Substitutions in an antibody Fv against a DUF4433 domain-containing protein

The target is a DUF4433 domain-containing protein from Planococcaceae, or possibly one domain of it.

Target sequence (residues cited without a prefix): MALRNTLYQDIANPRIQERRSTTSIPLAPHGSLHEYVPFYFAARSPMLYSVLHNGTNQEEMVYLVTDTETIDQSGVPYLFTDGHAIMVISEFYSDLTELNKIDWPLMEDPFWKDTEEDPDRKRRRQAEFLVHKKVPIQLFTGFAVINQLAKDRVEELLKNHQVNKPVGIRRHFYYK

Starting Fv (heavy chain H: and light chain L:, each numbered sequentially): VH: EVQLVESGGGLVQPGGSLRLSCAASGYTFSTDSIHWVRQAPGKGLEWIGGILARAGFIIFSPKFKGRFTISADTSKNTAYLQMNSLRAEDTAVYYCARSESRALLAYWGQGTLVTVSS VL: DIQMTQSPSSLSASVGDRVTITCRASSSEGVASVHWYQQKPGKAPKLLIYSTNKLESGVPSRFSGSRSGTDFTLTISSLQPEDFATYYCQQTYGLTTFGQGTKVEIK

Predicted complex (target, then binder):
Amino acid sequence: MALRNTLYQDIANPRIQERRSTTSIPLAPHGSLHEYVPFYFAARSPMLYSVLHNGTNQEEMVYLVTDTETIDQSGVPYLFTDGHAIMVISEFYSDLTELNKIDWPLMEDPFWKDTEEDPDRKRRRQAEFLVHKKVPIQLFTGFAVINQLAKDRVEELLKNHQVNKPVGIRRHFYYK
Amino acid sequence: EVQLVESGGGLVQPGGSLRLSCAASGYTFSTDSIHWVRQAPGKGLEWIGGILARAGFIIFSPKFKGRFTISADTSKNTAYLQMNSLRAEDTAVYYCARSESRALLAYWGQGTLVTVSS
Amino acid sequence: DIQMTQSPSSLSASVGDRVTITCRASSSEGVASVHWYQQKPGKAPKLLIYSTNKLESGVPSRFSGSRSGTDFTLTISSLQPEDFATYYCQQTYGLTTFGQGTKVEIK
């Protein structure tokens, strides 16, 4: 089974942490959801859409990019879900052979809103890959930004921390 | 066929340094992690640390952080364990092992003996 | 960090005996599964069981693994002459650790 394994995390969403602090994780290593570093399986998330409507500038949004294979090969502990992890009906998995539980066609779809025919699309689009505690910066394969100004800022930060990872401009990861 | 061959072991005095090598063949070196595990005579297995070379990612057991360093040269398909300030309790057989996933050590080298003695 | 306490440290058994080795995790949090290794004198460890209960290719079906709470168990249903060895468990969440080993000797 050939599965997509690219993972995306944006940086600018502090308000979700409160709801995640009260969500218990049913598989080892357990704990609460806020102890995990979340990634989405696709860019242009419902969360990014919501944040933009609350006034956040996309120039301030940086994608941290990795993939499931890199995380797995590193040995850092992780879980993943078939939908938004705070939703009761979302299932948790710990074995990458279960990546077929992710709705990959929906991850590639530019439109993720619920419909009358499928009222569960938003939940599934927000499937999460969850790394316990922290992700060492070396495990990111790259960074994505909307424009050159953002690229210059991120490259300066990476240089100051002696991180040699690529920064790419990826306008299609953002809303128009 | 996957092969791992450790080298660089031998006799060293307390306070000395030694660099062990783990030469890998039969697979794409940069796609898997390499781990160092030691075993003192008559004792159990003790994990030292690991490296995922393609990511530049290194992790250590807290016991060894500071005295031991792990590195790799992907052009030579070789991982290294640099051991400094060696003590008598560091006397052991040192293994390297390859993990494709979750530190599962499916492939092991034959080991190289390090003896720390006056 | 999670400590794995392996018991017994040694045992004597006869060919044909059922043998059970246990690794206990210091906490149920963090440990989803363990791996089991066999080691004969002068040889590198060999993987037997991964992810608690999955047999590595080429490992006889008399070996099995299971879990109950913080206890992980390796079972050899009918001990054979080639099974006299030392056995180790390994947990791999975060920093990996081994149990101290269980030596299985002929009675």

Every structure and effect described here is a computed prediction, and none rests on measured binding.

1. The first round combines H:L52R/H:A55Y, both in CDR-H2, and the variant scores far below the starting design. Originally, H:L52 lies against Q73 and S74 in a helix of the target, while the backbone of H:A55 hydrogen-bonds to K165. The variant cannot be placed reliably on the target, so its contacts are unknown. A long, charged arginine and a bulky tyrosine may crowd a surface that accommodates leucine and alanine, but their effects cannot be separated.

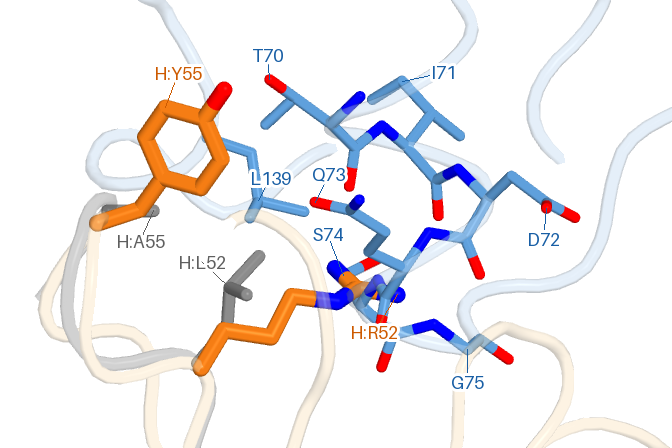
H:L52R/H:A55Y laid onto the starting pose near T70, Q73, S74 and L139, with old side chains in gray, new ones in orange and target residues in blue. Here and below, any dashes link polar atoms that lie close in one sampled model; the text follows the consensus of the predictions, so the two can differ.

2. H:R102L, in CDR-H3, is predicted to be severely damaging. The arginine forms a salt bridge with D72 and a backbone-to-backbone hydrogen bond with the same residue. It also rests against Y78 and hydrogen-bonds to both Y78 and the backbone of S94. With leucine, no dependable binding geometry emerges. A purely hydrocarbon side chain can neither reach as far nor donate hydrogen bonds, which plausibly explains the loss. The starting design remains the running best.

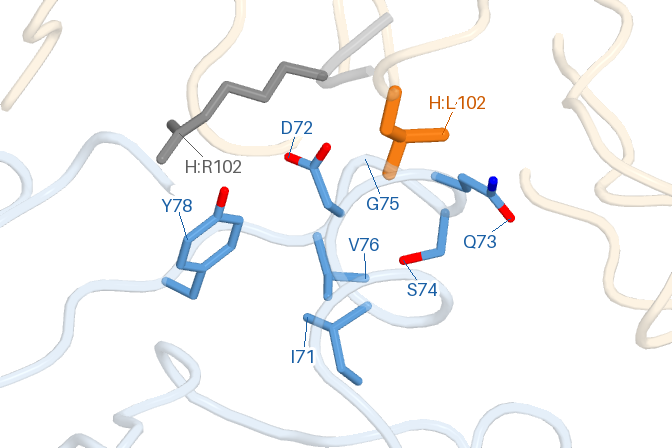
H:R102L laid onto the starting pose, with D72, Y78 and neighboring target residues.

3. The pair H:L52I/L:Y93I underperforms in silico by a wide margin. It alters two separate contacts: H:L52 with Q73 and S74, and L:Y93, in CDR-L3, with P29 and P77. The position of the resulting Fv on the target is uncertain. Isoleucine branches closer to the backbone than leucine, and it lacks the flat face that tyrosine offers to proline rings. Either change could spoil the fit, and both are discarded.

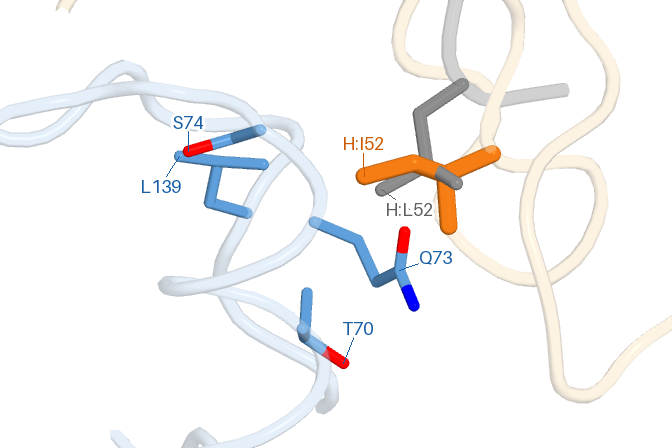
The H:L52I substitution beside T70, Q73, S74 and L139.

4. With H:F57Y, in CDR-H2, the design scores above the starting sequence and becomes the running best. The phenylalanine covers a patch made of S74, P136, Q138 and L139. Tyrosine preserves the contacts with S74, P136 and L139, though the one with Q138 is not evident in this round. Its ring still suits the proline and leucine, and its hydroxyl may be comfortable at a partly exposed edge. No new hydrogen bond appears, however, so the contacts alone do not explain the gain.

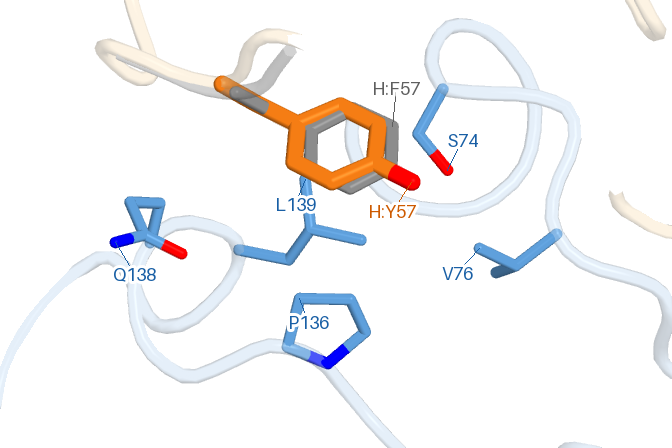
H:F57Y with S74, V76, P136, Q138 and L139.

5. H:Y57R/H:R102Q falls far below the running best. The round removes both the aromatic ring over P136 and L139 and the arginine that engages D72, Y78 and S94, and it yields no trustworthy model of the complex. Arginine is probably a poor partner for the largely nonpolar patch, while glutamine is shorter than the residue it replaces and uncharged. The share of the damage due to each is unresolved.

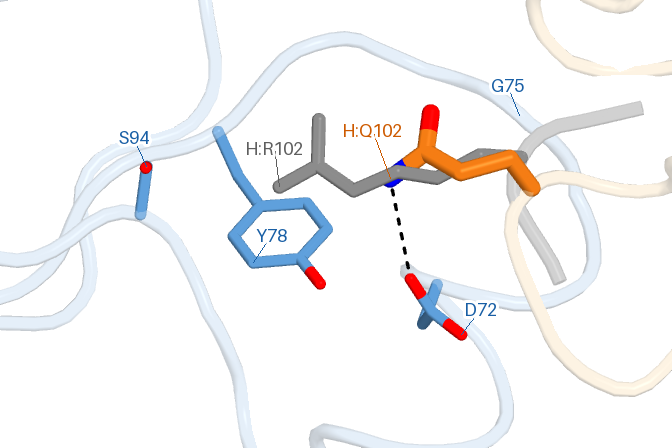
H:R102Q among D72, G75, Y78 and S94.

6. The conservative substitution H:R54K, in CDR-H2, underperforms the running best in silico. Arginine hydrogen-bonds to T70 and Q73 and also lies along T70, whereas lysine keeps only the hydrogen bond to T70. The positive charge is unchanged, so charge alone does not determine how this position fares. The compact amine of lysine may bridge the two helix residues less readily than a broad guanidinium group, although lost contacts need not be the whole explanation. H:R54 is retained.

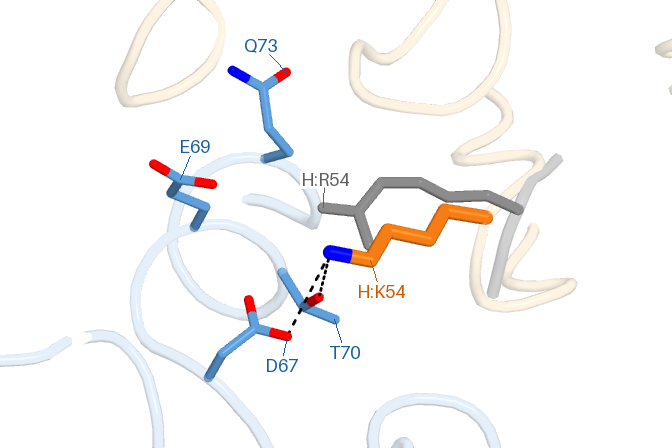
H:R54K next to D67, E69, T70 and Q73.

7. H:A55L/H:R102H is predicted to be damaging. H:L55 gains contact with T70 and L139, but the backbone hydrogen bond to K165 disappears. H:H102 preserves much of the arginine's role, contacting Y78 and hydrogen-bonding to D72, Y78 and S94, yet it lacks the salt bridge and the backbone-to-backbone pairing with D72. Nearby, H:S33 gains hydrogen bonds to Q73 as H:T31 loses its own, and the contacts of H:L52 with S74 and of H:R54 along T70 loosen. A flat hydrogen-bond donor thus seems able to stand in partly at H:102, but the cost cannot be assigned to either substitution, and neither is kept.

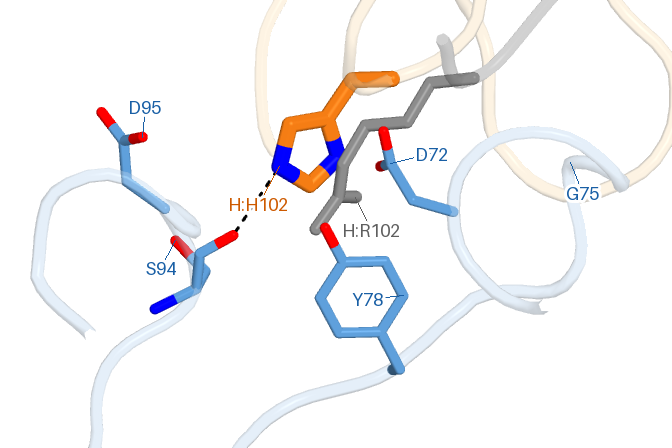
H:R102H with D72, G75, Y78, S94 and D95.

8. H:R54I is predicted to be tolerated, scoring about level with the running best. Isoleucine makes no persistent contact with the target, so the arginine's bonds to T70 and Q73 are gone. The surroundings adjust: H:S33 gains hydrogen bonds to Q73 while H:T31 loses one, H:L52 reaches T70, and H:R102 gives up its salt bridge and backbone pairing with D72. These gains may offset the losses. Since isoleucine fares better than lysine did, the bonds from H:54 appear dispensable, and a simple tally of contacts cannot rank the two replacements. With no advantage gained, arginine stays.

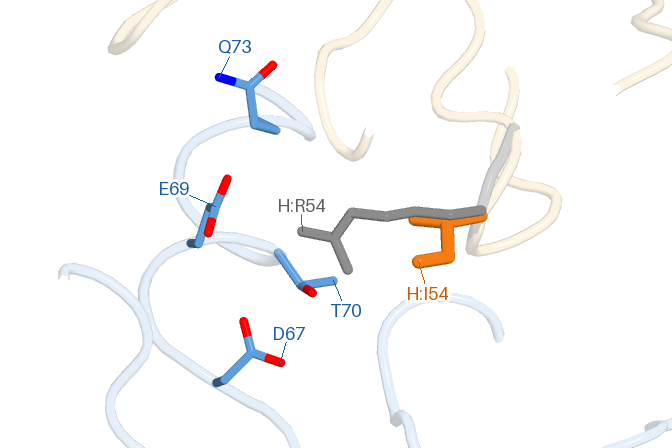
H:R54I in the vicinity of D67, E69, T70 and Q73.

9. On its own, H:L52F scores far below the running best. Leucine fits against Q73 and S74, but with phenylalanine the Fv finds no well-defined placement. The larger, rigid ring probably cannot be accommodated so close to the helix. Taken with the arginine and isoleucine variants, each of which carried a second substitution, this suggests a site that is selective for shape and not merely for hydrophobicity.

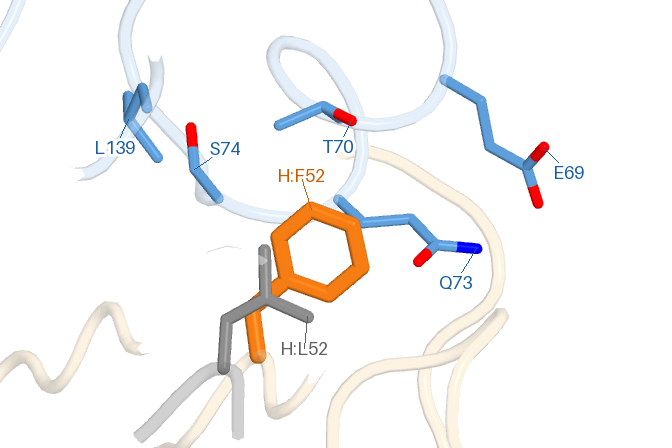
H:L52F with E69, T70, Q73, S74 and L139.

10. H:D32Y, in CDR-H1, is predicted to be advantageous and is carried forward alongside H:F57Y. The aspartate only grazes Q73, whereas tyrosine settles against it. H:S33 also gains hydrogen bonds to Q73 and H:L52 reaches T70, while the links from H:T31 to Q73, H:L52 to S74 and H:R54 to T70 are lost. An aromatic ring offers a broad surface to the glutamine side chain, which is a likely source of the benefit. Removing a negative charge near a helix that carries D72 may also help.

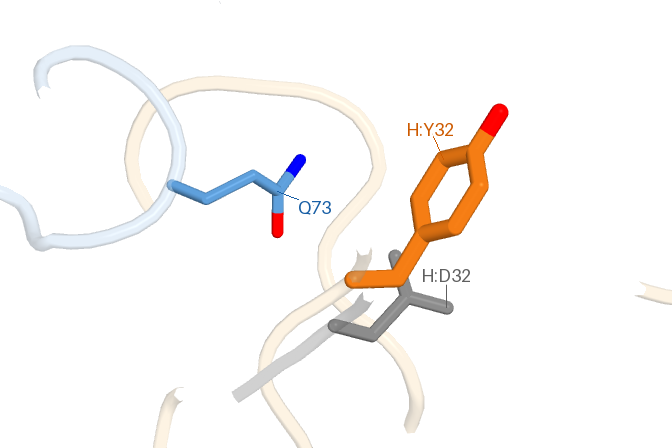
H:D32Y beside Q73.

11. The combination H:T31R/H:Y57H underperforms heavily in silico. In CDR-H1, H:R31 replaces a marginal contact with Q73 by a salt bridge to E69. H:H57 still meets S74, P136 and L139 but not Q138, which the tyrosine reaches in the running best. H:R54 recovers its hydrogen bond to T70, and H:R102 loses its backbone pairing with D72. A smaller, more polar ring may cover the nonpolar patch less well, but these modest shifts do not account for so large a drop, and neither substitution is isolated. The new salt bridge is not enough to rescue the pair.

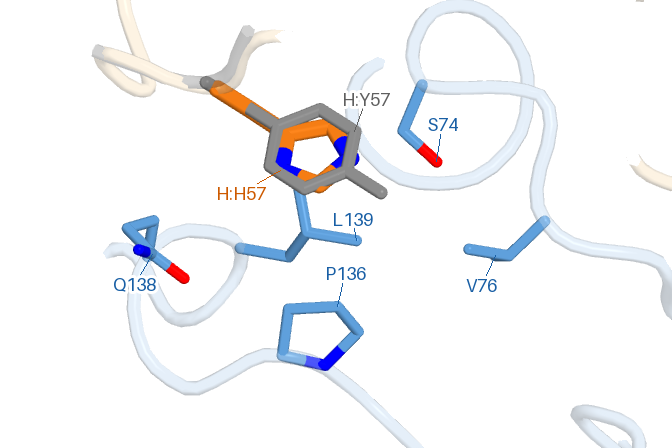
H:Y57H against S74, V76, P136, Q138 and L139.

12. H:S99A/L:G30Y outperforms the running best in silico, and both substitutions are adopted. In CDR-H3, H:A99 makes the same backbone hydrogen bond to Q73 as the serine did, so that bond needs no hydroxyl. In CDR-L1, the glycine scarcely reaches P29, while L:Y30 lies against it. The backbone of H:R102 still bonds to D72, though no longer to its backbone. Aromatic rings pair well with proline, making the tyrosine an attractive explanation, but a contribution from the alanine cannot be excluded.

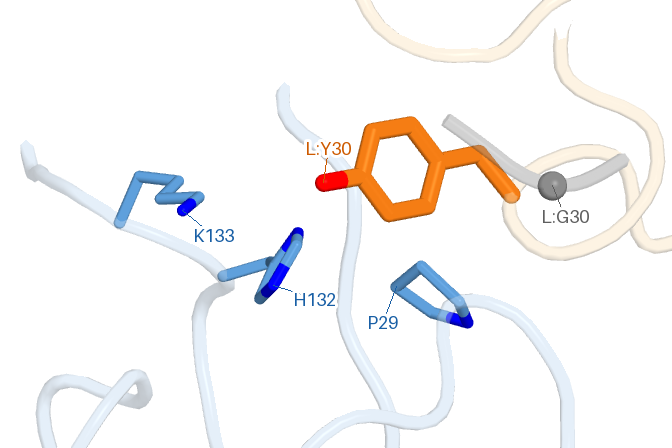
L:G30Y with P29, H132 and K133.

13. H:Y32H/H:I59H leaves the prediction essentially unchanged. H:H32 lies against Q73 as the tyrosine does. In CDR-H2, H:H59 turns a glancing contact with S74 into a hydrogen bond to its backbone. The result is consistent with either ring serving at H:32, although a small loss there could be hidden by a gain at H:59. The running best keeps tyrosine and isoleucine.

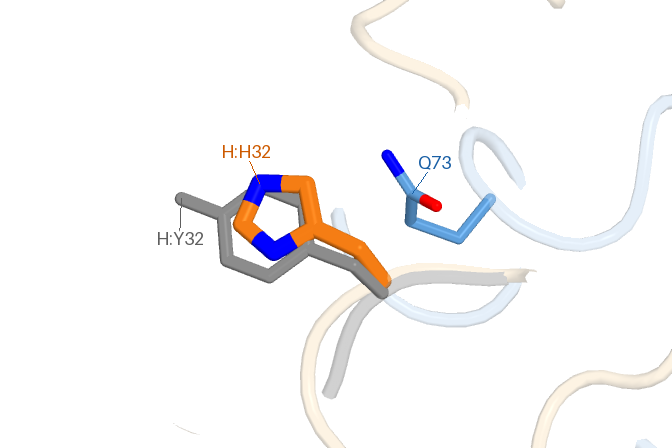
H:Y32H next to Q73.

14. A large drop follows H:S33N, in CDR-H1, which scores far below the running best. Serine holds Q73 closely: its backbone bonds to the glutamine side chain, and its hydroxyl bonds to both the backbone and the side chain of that residue. Asparagine keeps the bonds that involve a backbone but loses the one between side chains. The size of the penalty suggests a tight site, where a short hydroxyl has the necessary geometry and a larger amide does not.

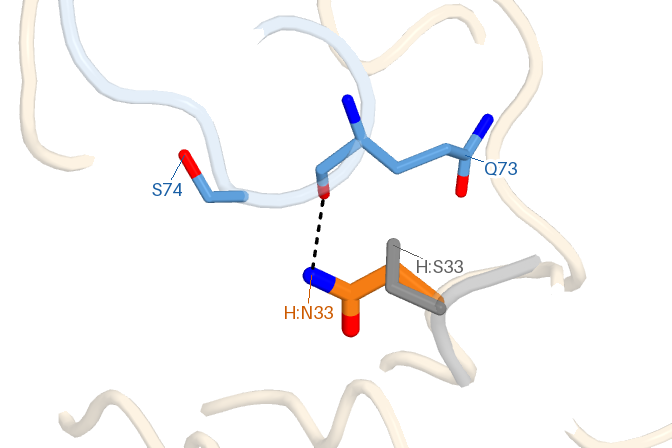
H:S33N with Q73 and S74.

15. H:T31N is predicted to be tolerated, with no clear gain or loss. Threonine and asparagine both make only fleeting contact with Q73. Unlike H:33, this position now lies at the fringe of the interface, where exchanging one small polar side chain for another probably matters little. Threonine is retained.

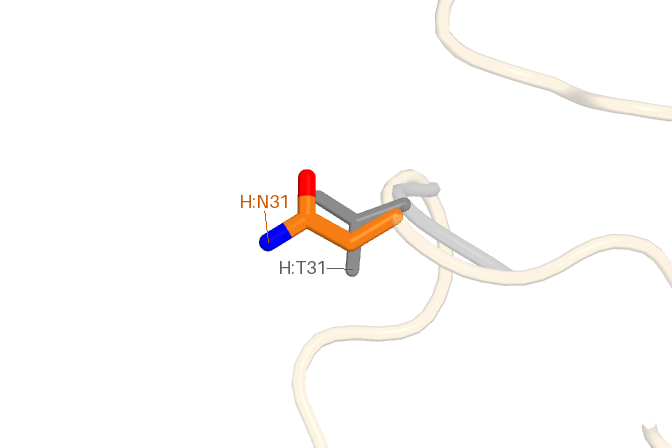
Close-up of H:T31N, with no target residue near enough to be drawn.

16. H:T31S/H:E100Q scores about the same as the running best. H:S31 remains as peripheral to Q73 as the threonine. In CDR-H3, H:Q100 gains a backbone hydrogen bond to Q73, which the glutamate only brushes. Neither that bond nor the removal of a negative charge brings a net benefit in this pairing, perhaps because Q73 is already well supplied with partners. The pair is not adopted.

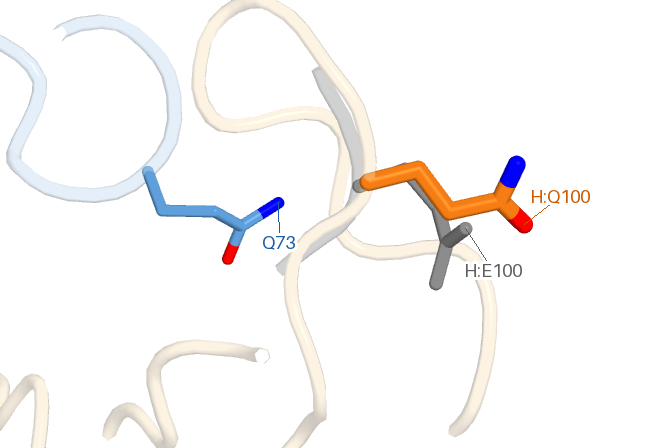
H:E100Q beside Q73.

The best design overall is the one from round 12, carrying H:D32Y/H:F57Y/H:S99A/L:G30Y. It scores far above the starting design, and its interface is predicted with confidence.

Final sequence: VH: EVQLVESGGGLVQPGGSLRLSCAASGYTFSTYSIHWVRQAPGKGLEWIGGILARAGYIIFSPKFKGRFTISADTSKNTAYLQMNSLRAEDTAVYYCARAESRALLAYWGQGTLVTVSS VL: DIQMTQSPSSLSASVGDRVTITCRASSSEYVASVHWYQQKPGKAPKLLIYSTNKLESGVPSRFSGSRSGTDFTLTISSLQPEDFATYYCQQTYGLTTFGQGTKVEIK

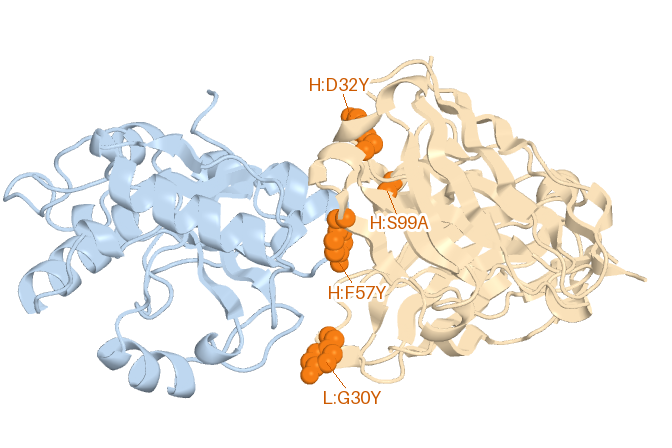
The whole final complex, with the target in pale blue, the binder in pale orange and the side chains that differ from the start as orange spheres.

The predictions favor a binder that closely surrounds the target helix bearing T70, D72, Q73 and S74. Q73 is the focus, with a small hydroxyl at H:33, a ring at H:32 and the backbone of H:A99 as its partners. Leucine is preferred at H:52, against T70 and Q73. H:S101 hydrogen-bonds to D72, and arginine is the favored residue at H:102, where it contacts Y78 and bonds to D72 and the backbones of Y78 and S94. Its salt bridge to D72 is absent from the final model, so reach and hydrogen bonding may matter more than ion pairing.

Around this center, the predictions favor aromatic rings over the target's prolines: H:Y57 on the patch of S74, P136, Q138 and L139, L:Y30 on P29, and L:Y93 on P29 and P77, with a hydrogen bond to H132. The backbone bond from H:A55 to K165 and the salt bridges from H:R54 to D67 and L:K54 to D95 complete the modelled interface. There is some latitude at H:31 for small polar residues, and H:54 accepts isoleucine, though lysine is disfavored. The clearest changes to avoid are asparagine at H:33, phenylalanine at H:52 and leucine at H:102. Replacing the tyrosine at H:57 or L:93 also looks risky, on the weaker evidence of paired substitutions.